# Shaping a nanobody against a Coccomyxa UPF0235 protein

How do you grip a surface that offers lysine, arginine and aspartate alongside a few hydrophobic side chains? Charged groups are comfortable in water, so a binder that covers them generally has to replace the interactions they lose. That is the problem at this site on the probable UPF0235 protein C15orf40 homolog from Coccomyxa. All structures and binding outcomes here come from computation, not measurement.

Target sequence: MKSSRDNTQKRETQTTRGLPPYLRHLSGDSISIAVNVKPGSKVNNITVNKELVSLAISAPAREGEANASAASFLADVFGVKKRQVELSVGSKCREKVFKIYGLNSEQAMESLKQASCQP

Starting nanobody (VHH): QVQLVESGGGLAKPGGSLRLSCVATGTIFNINSMGWYRQAPGKDRELVAEIIGRDFLIYADSVKGRFTISRDDAKNAVYLQMSDLKSEDTAVYYCNISLNRLVRGRARLQDYWGQGTRVTVSS

Predicted complex (target, then binder):
Amino acid sequence: MKSSRDNTQKRETQTTRGLPPYLRHLSGDSISIAVNVKPGSKVNNITVNKELVSLAISAPAREGEANASAASFLADVFGVKKRQVELSVGSKCREKVFKIYGLNSEQAMESLKQASCQP
Amino acid sequence: QVQLVESGGGLAKPGGSLRLSCVATGTIFNINSMGWYRQAPGKDRELVAEIIGRDFLIYADSVKGRFTISRDDAKNAVYLQMSDLKSEDTAVYYCNISLNRLVRGRARLQDYWGQGTRVTVSS
Repeated sequence: MKSSRDNTQKRETQTTRGLPPYLRHLSGDSISIAVNVKPGSKVNNITVNKELVSLAISAPAREGEANASAASFLADVFGVKKRQVELSVGSKCREKVFKIYGLNSEQAMESLKQASCQP
Repeated sequence: QVQLVESGGGLAKPGGSLRLSCVATGTIFNINSMGWYRQAPGKDRELVAEIIGRDFLIYADSVKGRFTISRDDAKNAVYLQMSDLKSEDTAVYYCNISLNRLVRGRARLQDYWGQGTRVTVSS
């Protein structure tokens, strides 16, 4: 299923000041997040520091499975539907960029803060 | 906490039109998405149309150009305008609203569903 934006959507100037390097505001209610993905873990886990986000993913190291599992895990972390999470860059790389529709940078930062506070 | 009531279903002829309405009541905040799904006899429930966030629209390929989703935030309502109806549009249509809530500081997606409204398209 392809998704598209409304042709009449207004452009708004938005600032990315104060955002960590792995997070960018995109037009509308969208963000991108850069993550490192490590497949083959026992459980899904997320680690967040000032410079990067790392995902441990329980899916096998097969390209499509790791990508799909990472997207699903991100959807869970951010409280959004799977179809709101789209792999943008890095299909065959550990370093990946996902686009998340319907999520603003403030919501994203709060979700990452809470996820990083887990023991 | 959230109740959804659909209306506007019924019988239509091929080429006809119907407008489905869904009104949400209860504690409604932080709407992640509002949408319509349908389930034909013997088939799985499928997405028909959805508004994600303020204005990101998704339509199933089978309904593009024929159906239009819209919302009225003052009434907490979502609508599906169905035009050029076909027999394959026959189904029970369900309204869905998903909320993004913070539960003990963690984001969680909570889905709410209506009871369904029947649409029958036949000559």

Numbering is sequential along each chain, with no antibody scheme. Target residues are labelled as such, and all others are the binder's.

In the starting model, the nanobody gathers polar groups around target Lys81, which sits in a loop between helices, and around nearby target Arg83 and Gln84. CDR3 lies along target Phe78 to Lys81, while CDR2 reaches target Asp29 and Tyr101. Each variant is built on the current lead and compared with it.

## 1. Position 98

Histidine in place of Ser98, within CDR3, is predicted to strongly disfavor binding. The serine hydrogen-bonds to target Lys81, whereas the histidine variant has no reliable docked structure. A bulky ring may not fit among the groups surrounding that lysine. The starting design stays.

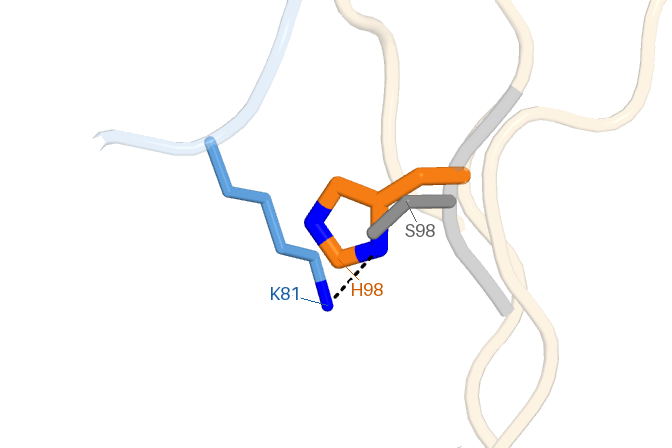
Histidine in place of Ser98 near target Lys81, with the old side chain gray, the new one orange and target residues blue. The close-ups each come from a single predicted structure, whose polar contacts are dashed; the text counts only contacts that most of the models share.

## 2. Positions 55, 56, 98 and 107

Serine in place of Asp55, threonine in place of Phe56, aspartate in place of Ser98 and proline in place of Ala107 together likely favor complex formation. All four carry forward.

Asp98 replaces a hydrogen bond to target Lys81 with packing and a salt bridge, a natural match for a positive side chain. Pro107 keeps alanine's contact with target Phe78 and adds target Gly79. In CDR2, Thr56 retains target Tyr101 but loses target Arg5, and Ser55 only brushes the surface. Asn96 and Asn100 lose hydrogen bonds to target Lys81 and Gly79, respectively. The salt bridge and proline are plausible contributors, but neither is isolated here.

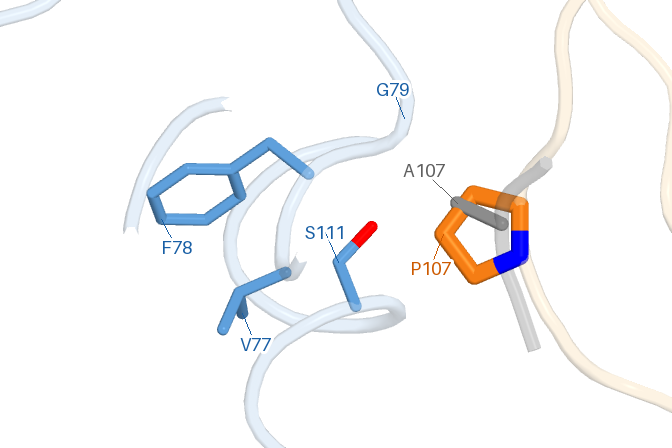
Proline in place of Ala107, with target Val77, Phe78, Gly79 and Ser111.

## 3. Positions 55, 106, 107 and 109

If we introduce glycine in place of Ser55, serine in place of Arg106, asparagine in place of Pro107 and isoleucine in place of Leu109, we see much looser predicted binding. No dependable complex emerges, and the current lead stands.

Pro107 and Leu109 normally cover target Phe78 through Lys81, while the other two positions contribute little direct contact. A polar amide and a differently branched side chain could spoil that CDR3 fit.

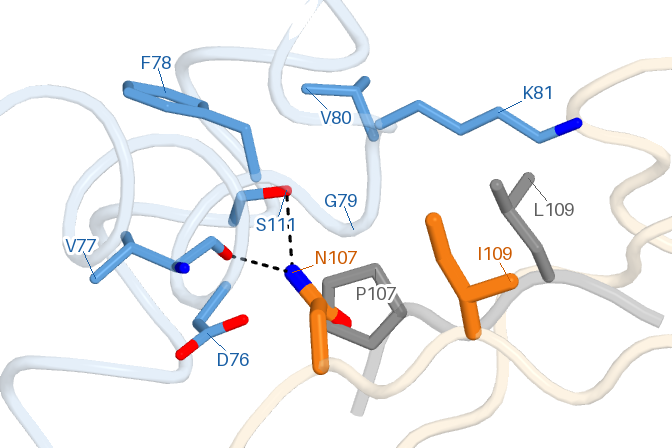
Asparagine in place of Pro107 and isoleucine in place of Leu109, with target Asp76 through Lys81.

## 4. Positions 32, 33, 53 and 109

The variant with threonine in place of Asn32, glutamate in place of Ser33, glutamine in place of Gly53 and tyrosine in place of Leu109 is one to drop: it is predicted to bind far worse.

Its placement is uncertain, so only the old contacts can guide us. In CDR1, Asn32 hydrogen-bonds to target Gln84 and Ser33 to target Lys81. Glutamate might seem attractive beside a lysine, but charge helps only if the geometry works, and the larger residues at 53 and 109 may also be responsible.

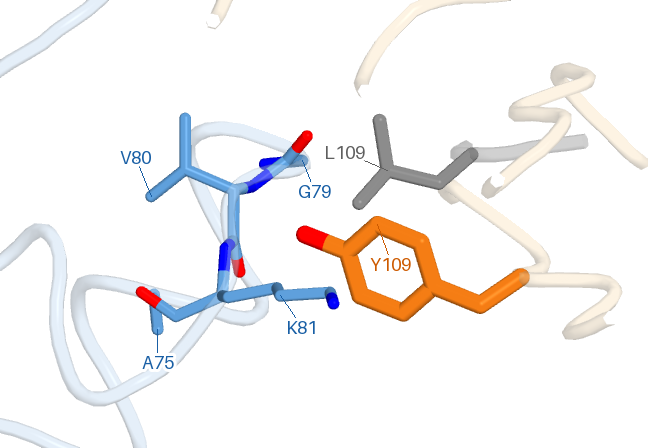
Tyrosine in place of Leu109, with target Ala75, Gly79, Val80 and Lys81.

## 5. Positions 53, 98 and 105

Asparagine in place of Gly53, tryptophan in place of Asp98 and glutamine in place of Gly105 are predicted to strongly disfavor binding. The model finds no convincing arrangement, and the substitutions are discarded.

Tryptophan removes the carboxylate paired with target Lys81 and puts a ring where histidine also fared badly. Both glycines lie lightly against the target, so crowding there is another possibility.

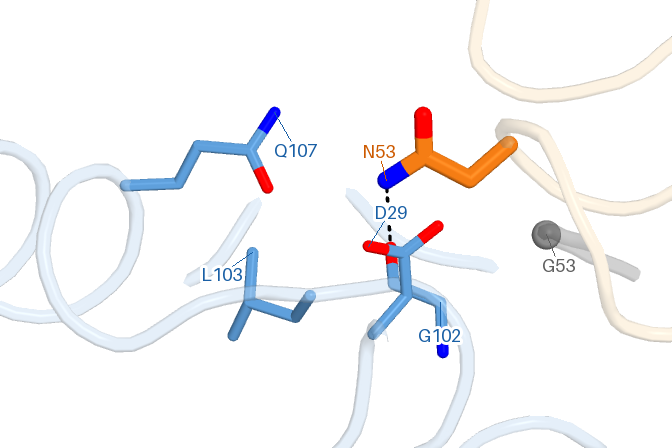
Asparagine in place of Gly53, with target Asp29, Gly102, Leu103 and Gln107.

## 6. Position 100

Arginine in place of Asn100 likely favors complex formation, and this variant becomes the current lead.

The asparagine only grazes target Gly79 and Gln107. Arginine hydrogen-bonds to both the backbone of target Phe78 and target Ser111. Its length and multiple donors probably let this CDR3 position reach acceptors that asparagine misses. Arginine can evidently be useful even without an acidic partner.

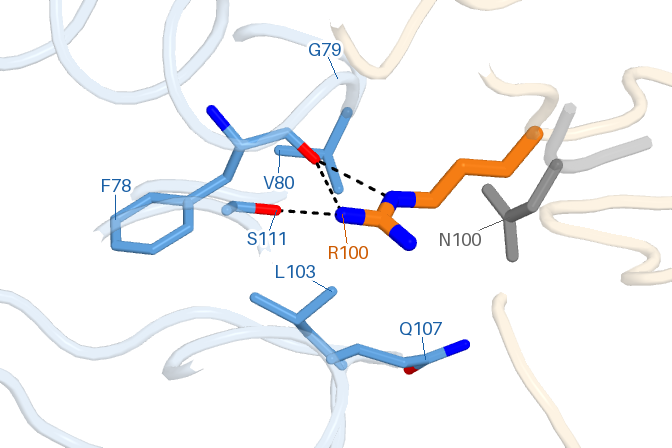
Arginine in place of Asn100, with target Phe78, Gly79, Leu103 and Ser111.

## 7. Position 108

If we introduce lysine in place of Arg108, predicted binding holds steady. Arginine makes only glancing contact with target Asp76 and Gly79 at this stage, and lysine has no consistent partner. Apparently there is little to lose, and the current lead keeps arginine.

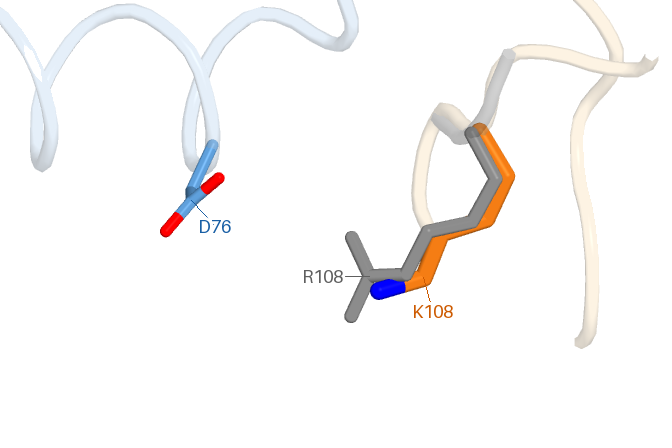
Lysine in place of Arg108, with target Asp76.

## 8. Positions 54, 103 and 104

The variant with lysine in place of Arg54, isoleucine in place of Val103 and glycine in place of Arg104 brings no predicted gain or loss, and is not adopted.

Position 54 hydrogen-bonds to target Asp29 through its backbone, which lysine does just as arginine does. The two CDR3 positions have no persistent target contact before or after.

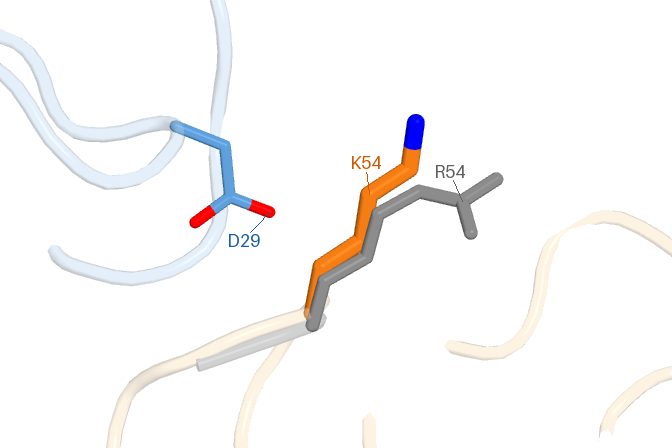
Lysine in place of Arg54, with target Asp29.

## 9. Positions 50, 54, 58 and 102

Glutamine in place of Glu50, glycine in place of both Arg54 and Ile58, and phenylalanine in place of Leu102 are predicted to disfavor binding. The current lead stays.

Glu50, in CDR2, forms salt bridges with both target Lys81 and Arg83. Neutral glutamine manages only a hydrogen bond to the latter, making lost charge pairing the main suspect. Gly54 keeps its backbone bond, but Gly58 leaves the interface, and Ser33, Ile52 and Asp98 lose contacts. Phe102 settles against target Glu110 and Gln114, and Asp111 pairs with target Lys81, evidently without making up the difference.

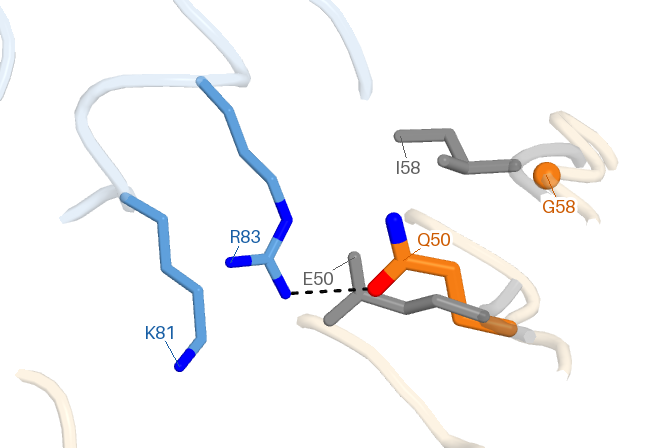
Glutamine in place of Glu50 and glycine in place of Ile58, with target Lys81 and Arg83.

## 10. Positions 28, 54 and 111

Leucine in place of Ile28, lysine in place of Arg54 and alanine in place of Asp111 together likely favor complex formation. All three join the current lead.

The contacts at these positions do not explain the gain. Position 28 in CDR1 and position 111 in CDR3 have no lasting target partner either way, and Lys54 keeps the backbone bond to target Asp29. An indirect effect on loop shape is conceivable.

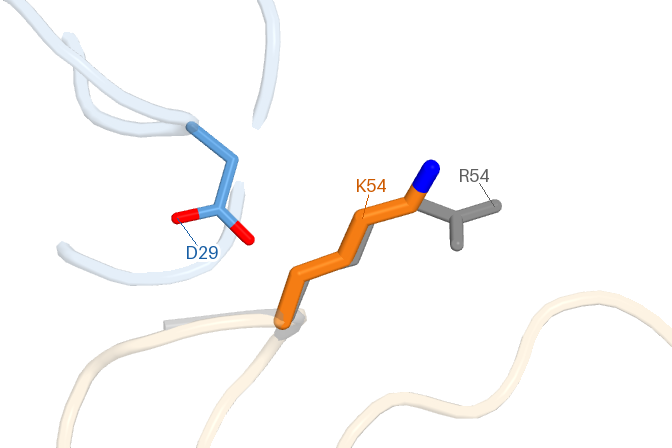
Lysine in place of Arg54, beside target Asp29.

## 11. Positions 33, 53 and 56

If we introduce asparagine in place of Ser33, arginine in place of Gly53 and isoleucine in place of Thr56, we see much looser predicted binding, so none is kept.

Arg53 gains a salt bridge to target Asp29 and rests on target Gly102, while Ile56 still meets target Tyr101. However, Lys54 loses its backbone bond and Ile52 leaves that tyrosine. Around target Lys81, Asn33 loses serine's hydrogen bond and Asp98 its packing, although framework Tyr37 gains a bond. The new salt bridge may come at the expense of the surrounding fit.

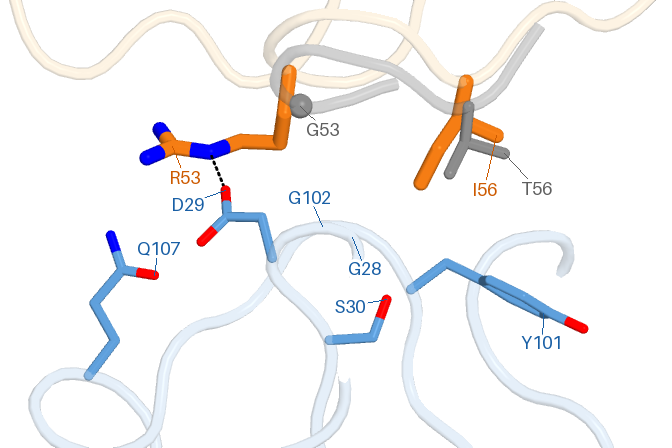
Arginine in place of Gly53 and isoleucine in place of Thr56, with target Asp29, Tyr101 and Gly102.

## 12. Position 53

The variant with phenylalanine in place of Gly53 is one to drop, as it is predicted to bind worse.

The ring lies against target Asp29 and Gly102, which glycine only skims, but Thr56 loses its contact with target Tyr101. This single substitution suggests that filling the space displaces neighboring CDR2 residues, consistent with the other variants that enlarge this position.

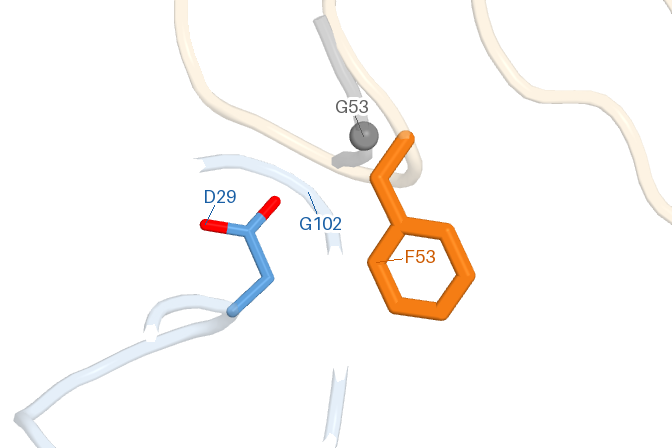
Phenylalanine in place of Gly53, with target Asp29 and Gly102.

## 13. Positions 29, 56 and 104

Threonine in place of Phe29, phenylalanine in place of Thr56 and glycine in place of Arg104 have a neutral predicted influence on binding. The current lead is unchanged.

Either residue at 56 sits against target Tyr101, so an aromatic ring seems unnecessary. Position 29 stays off the interface, and Gly104 gives up only a faint contact with target Gln118.

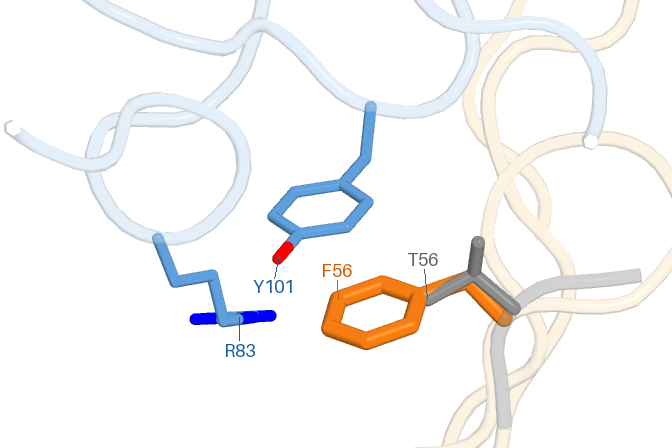
Phenylalanine in place of Thr56, with target Arg83 and Tyr101.

## 14. Positions 32, 33, 50 and 108

Threonine in place of Asn32, glycine in place of Ser33, serine in place of Glu50 and tyrosine in place of Arg108 likely disfavor complex formation severely. The variant cannot be docked with confidence and is set aside.

All four original residues make polar contacts: Asn32 with target Gln84, Ser33 with target Lys81, and Glu50 with target Lys81 and Arg83. In the current lead, Arg108 also holds target Asp76 by a salt bridge and a bond to its backbone. Disturbing so much at once probably explains the result, without singling out a position.

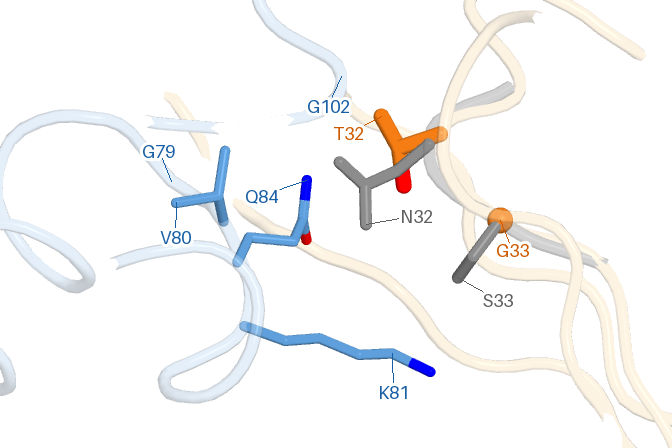
Threonine in place of Asn32 and glycine in place of Ser33, laid onto the earlier design's pose, with target Lys81 and Gln84.

## 15. Positions 50, 98, 105 and 107

If we introduce aspartate in place of Glu50, serine in place of Asp98, and valine in place of both Gly105 and Pro107, we see much looser predicted binding. The current lead stands.

Asp50 keeps both salt bridges, but Ser98 hardly reaches target Lys81. Val107 trades proline's close fit for scattered light contacts, and Val105, like glycine, just brushes target Gln114. Ile52 and Thr56 both leave target Tyr101, while Tyr37, Asn96 and Leu102 gain contacts. Undoing the earlier substitutions at 98 and 107 is a plausible cause.

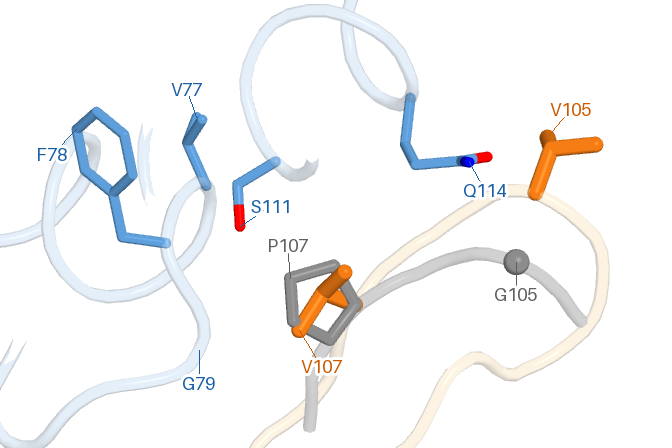
Valine in place of Pro107 and Gly105, with target Phe78, Gly79 and Gln114.

## 16. Position 107

The variant with glycine in place of Pro107 is one to drop, with far worse predicted binding.

Glycine forms backbone hydrogen bonds with target Asp76 and Val77 but abandons the packing against target Phe78 and Gly79. Proline probably supplies both a well-shaped nonpolar surface and a restraint on CDR3, and the new bonds do not compensate.

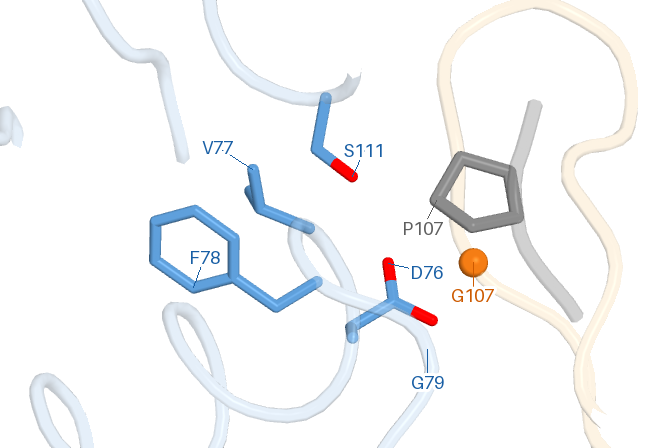
Glycine in place of Pro107, with target Asp76, Val77, Phe78 and Gly79.

## 17. Positions 53, 96, 105 and 109

Phenylalanine in place of Gly53, aspartate in place of Asn96, serine in place of Gly105 and arginine in place of Leu109 are predicted to strongly disfavor binding. None carries forward.

Arg109 covers the same stretch as leucine but brings positive charge close to target Lys81, probably causing repulsion. Asp96 finds no steady partner, Ser105 stays marginal, and Phe53, unfavorable on its own, again meets target Asp29 and Gly102. Asn32 gains contacts, while Tyr37, Ile52 and Lys54 lose some.

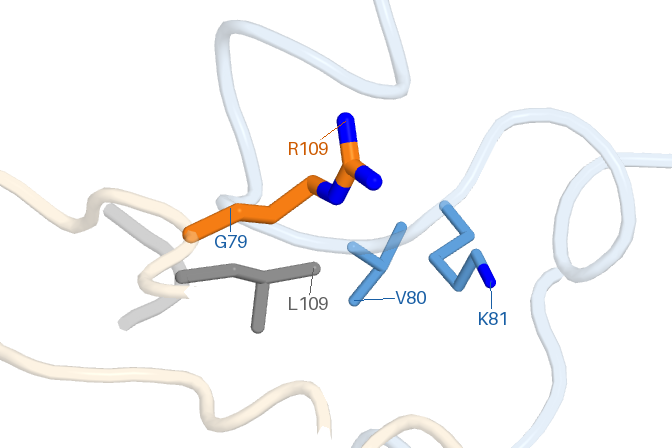
Arginine in place of Leu109, with target Gly79, Val80 and Lys81.

## What this target wants

The best design is variant 10, which also carries the substitutions from variants 2 and 6. Its predicted binding is far better than the start's, with a confidently modelled interface.

Final sequence: QVQLVESGGGLAKPGGSLRLSCVATGTLFNINSMGWYRQAPGKDRELVAEIIGKSTLIYADSVKGRFTISRDDAKNAVYLQMSDLKSEDTAVYYCNIDLRRLVRGRPRLQAYWGQGTRVTVSS

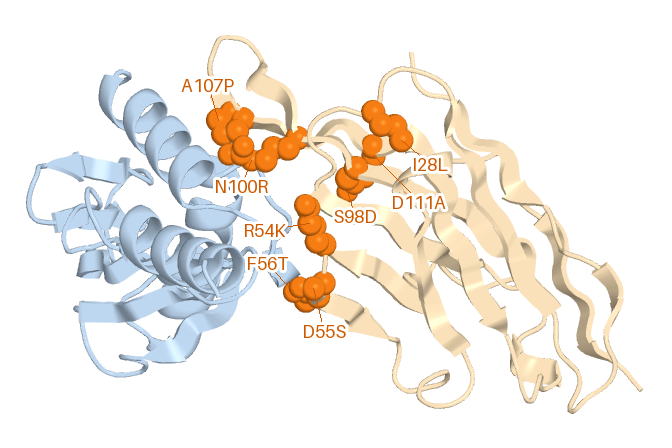
The final complex, with the target pale blue, the binder pale orange and side chains that differ from the start as orange spheres.

The predictions favor acidic partners for the target's basic patch: Glu50 shared between target Lys81 and Arg83, and Asp98 against the lysine. Neutral hydrogen bonders complete the arrangement, with Ser33 on target Lys81, Tyr37 on target Arg83 and Asn32 on target Gln84.

Along CDR3, they favor Pro107 and Leu109 as nonpolar cover for target Phe78 through Lys81. Arg100 supplies long-reaching donors for the backbone of target Phe78 and for target Ser111. Arg106 and Arg108 pair with target Asp76 in the final model, though their individual value is not established.

In CDR2, they favor glycine at 53, leaving Ile52 and Thr56 against target Tyr101 and the backbone of 54 bonded to target Asp29. The predictions argue against bulk at 53 or 98 and glycine at 107 and, less directly, against losing the charge at 50 or adding positive charge at 109. A new contact appears worthwhile only when the surrounding fit survives it.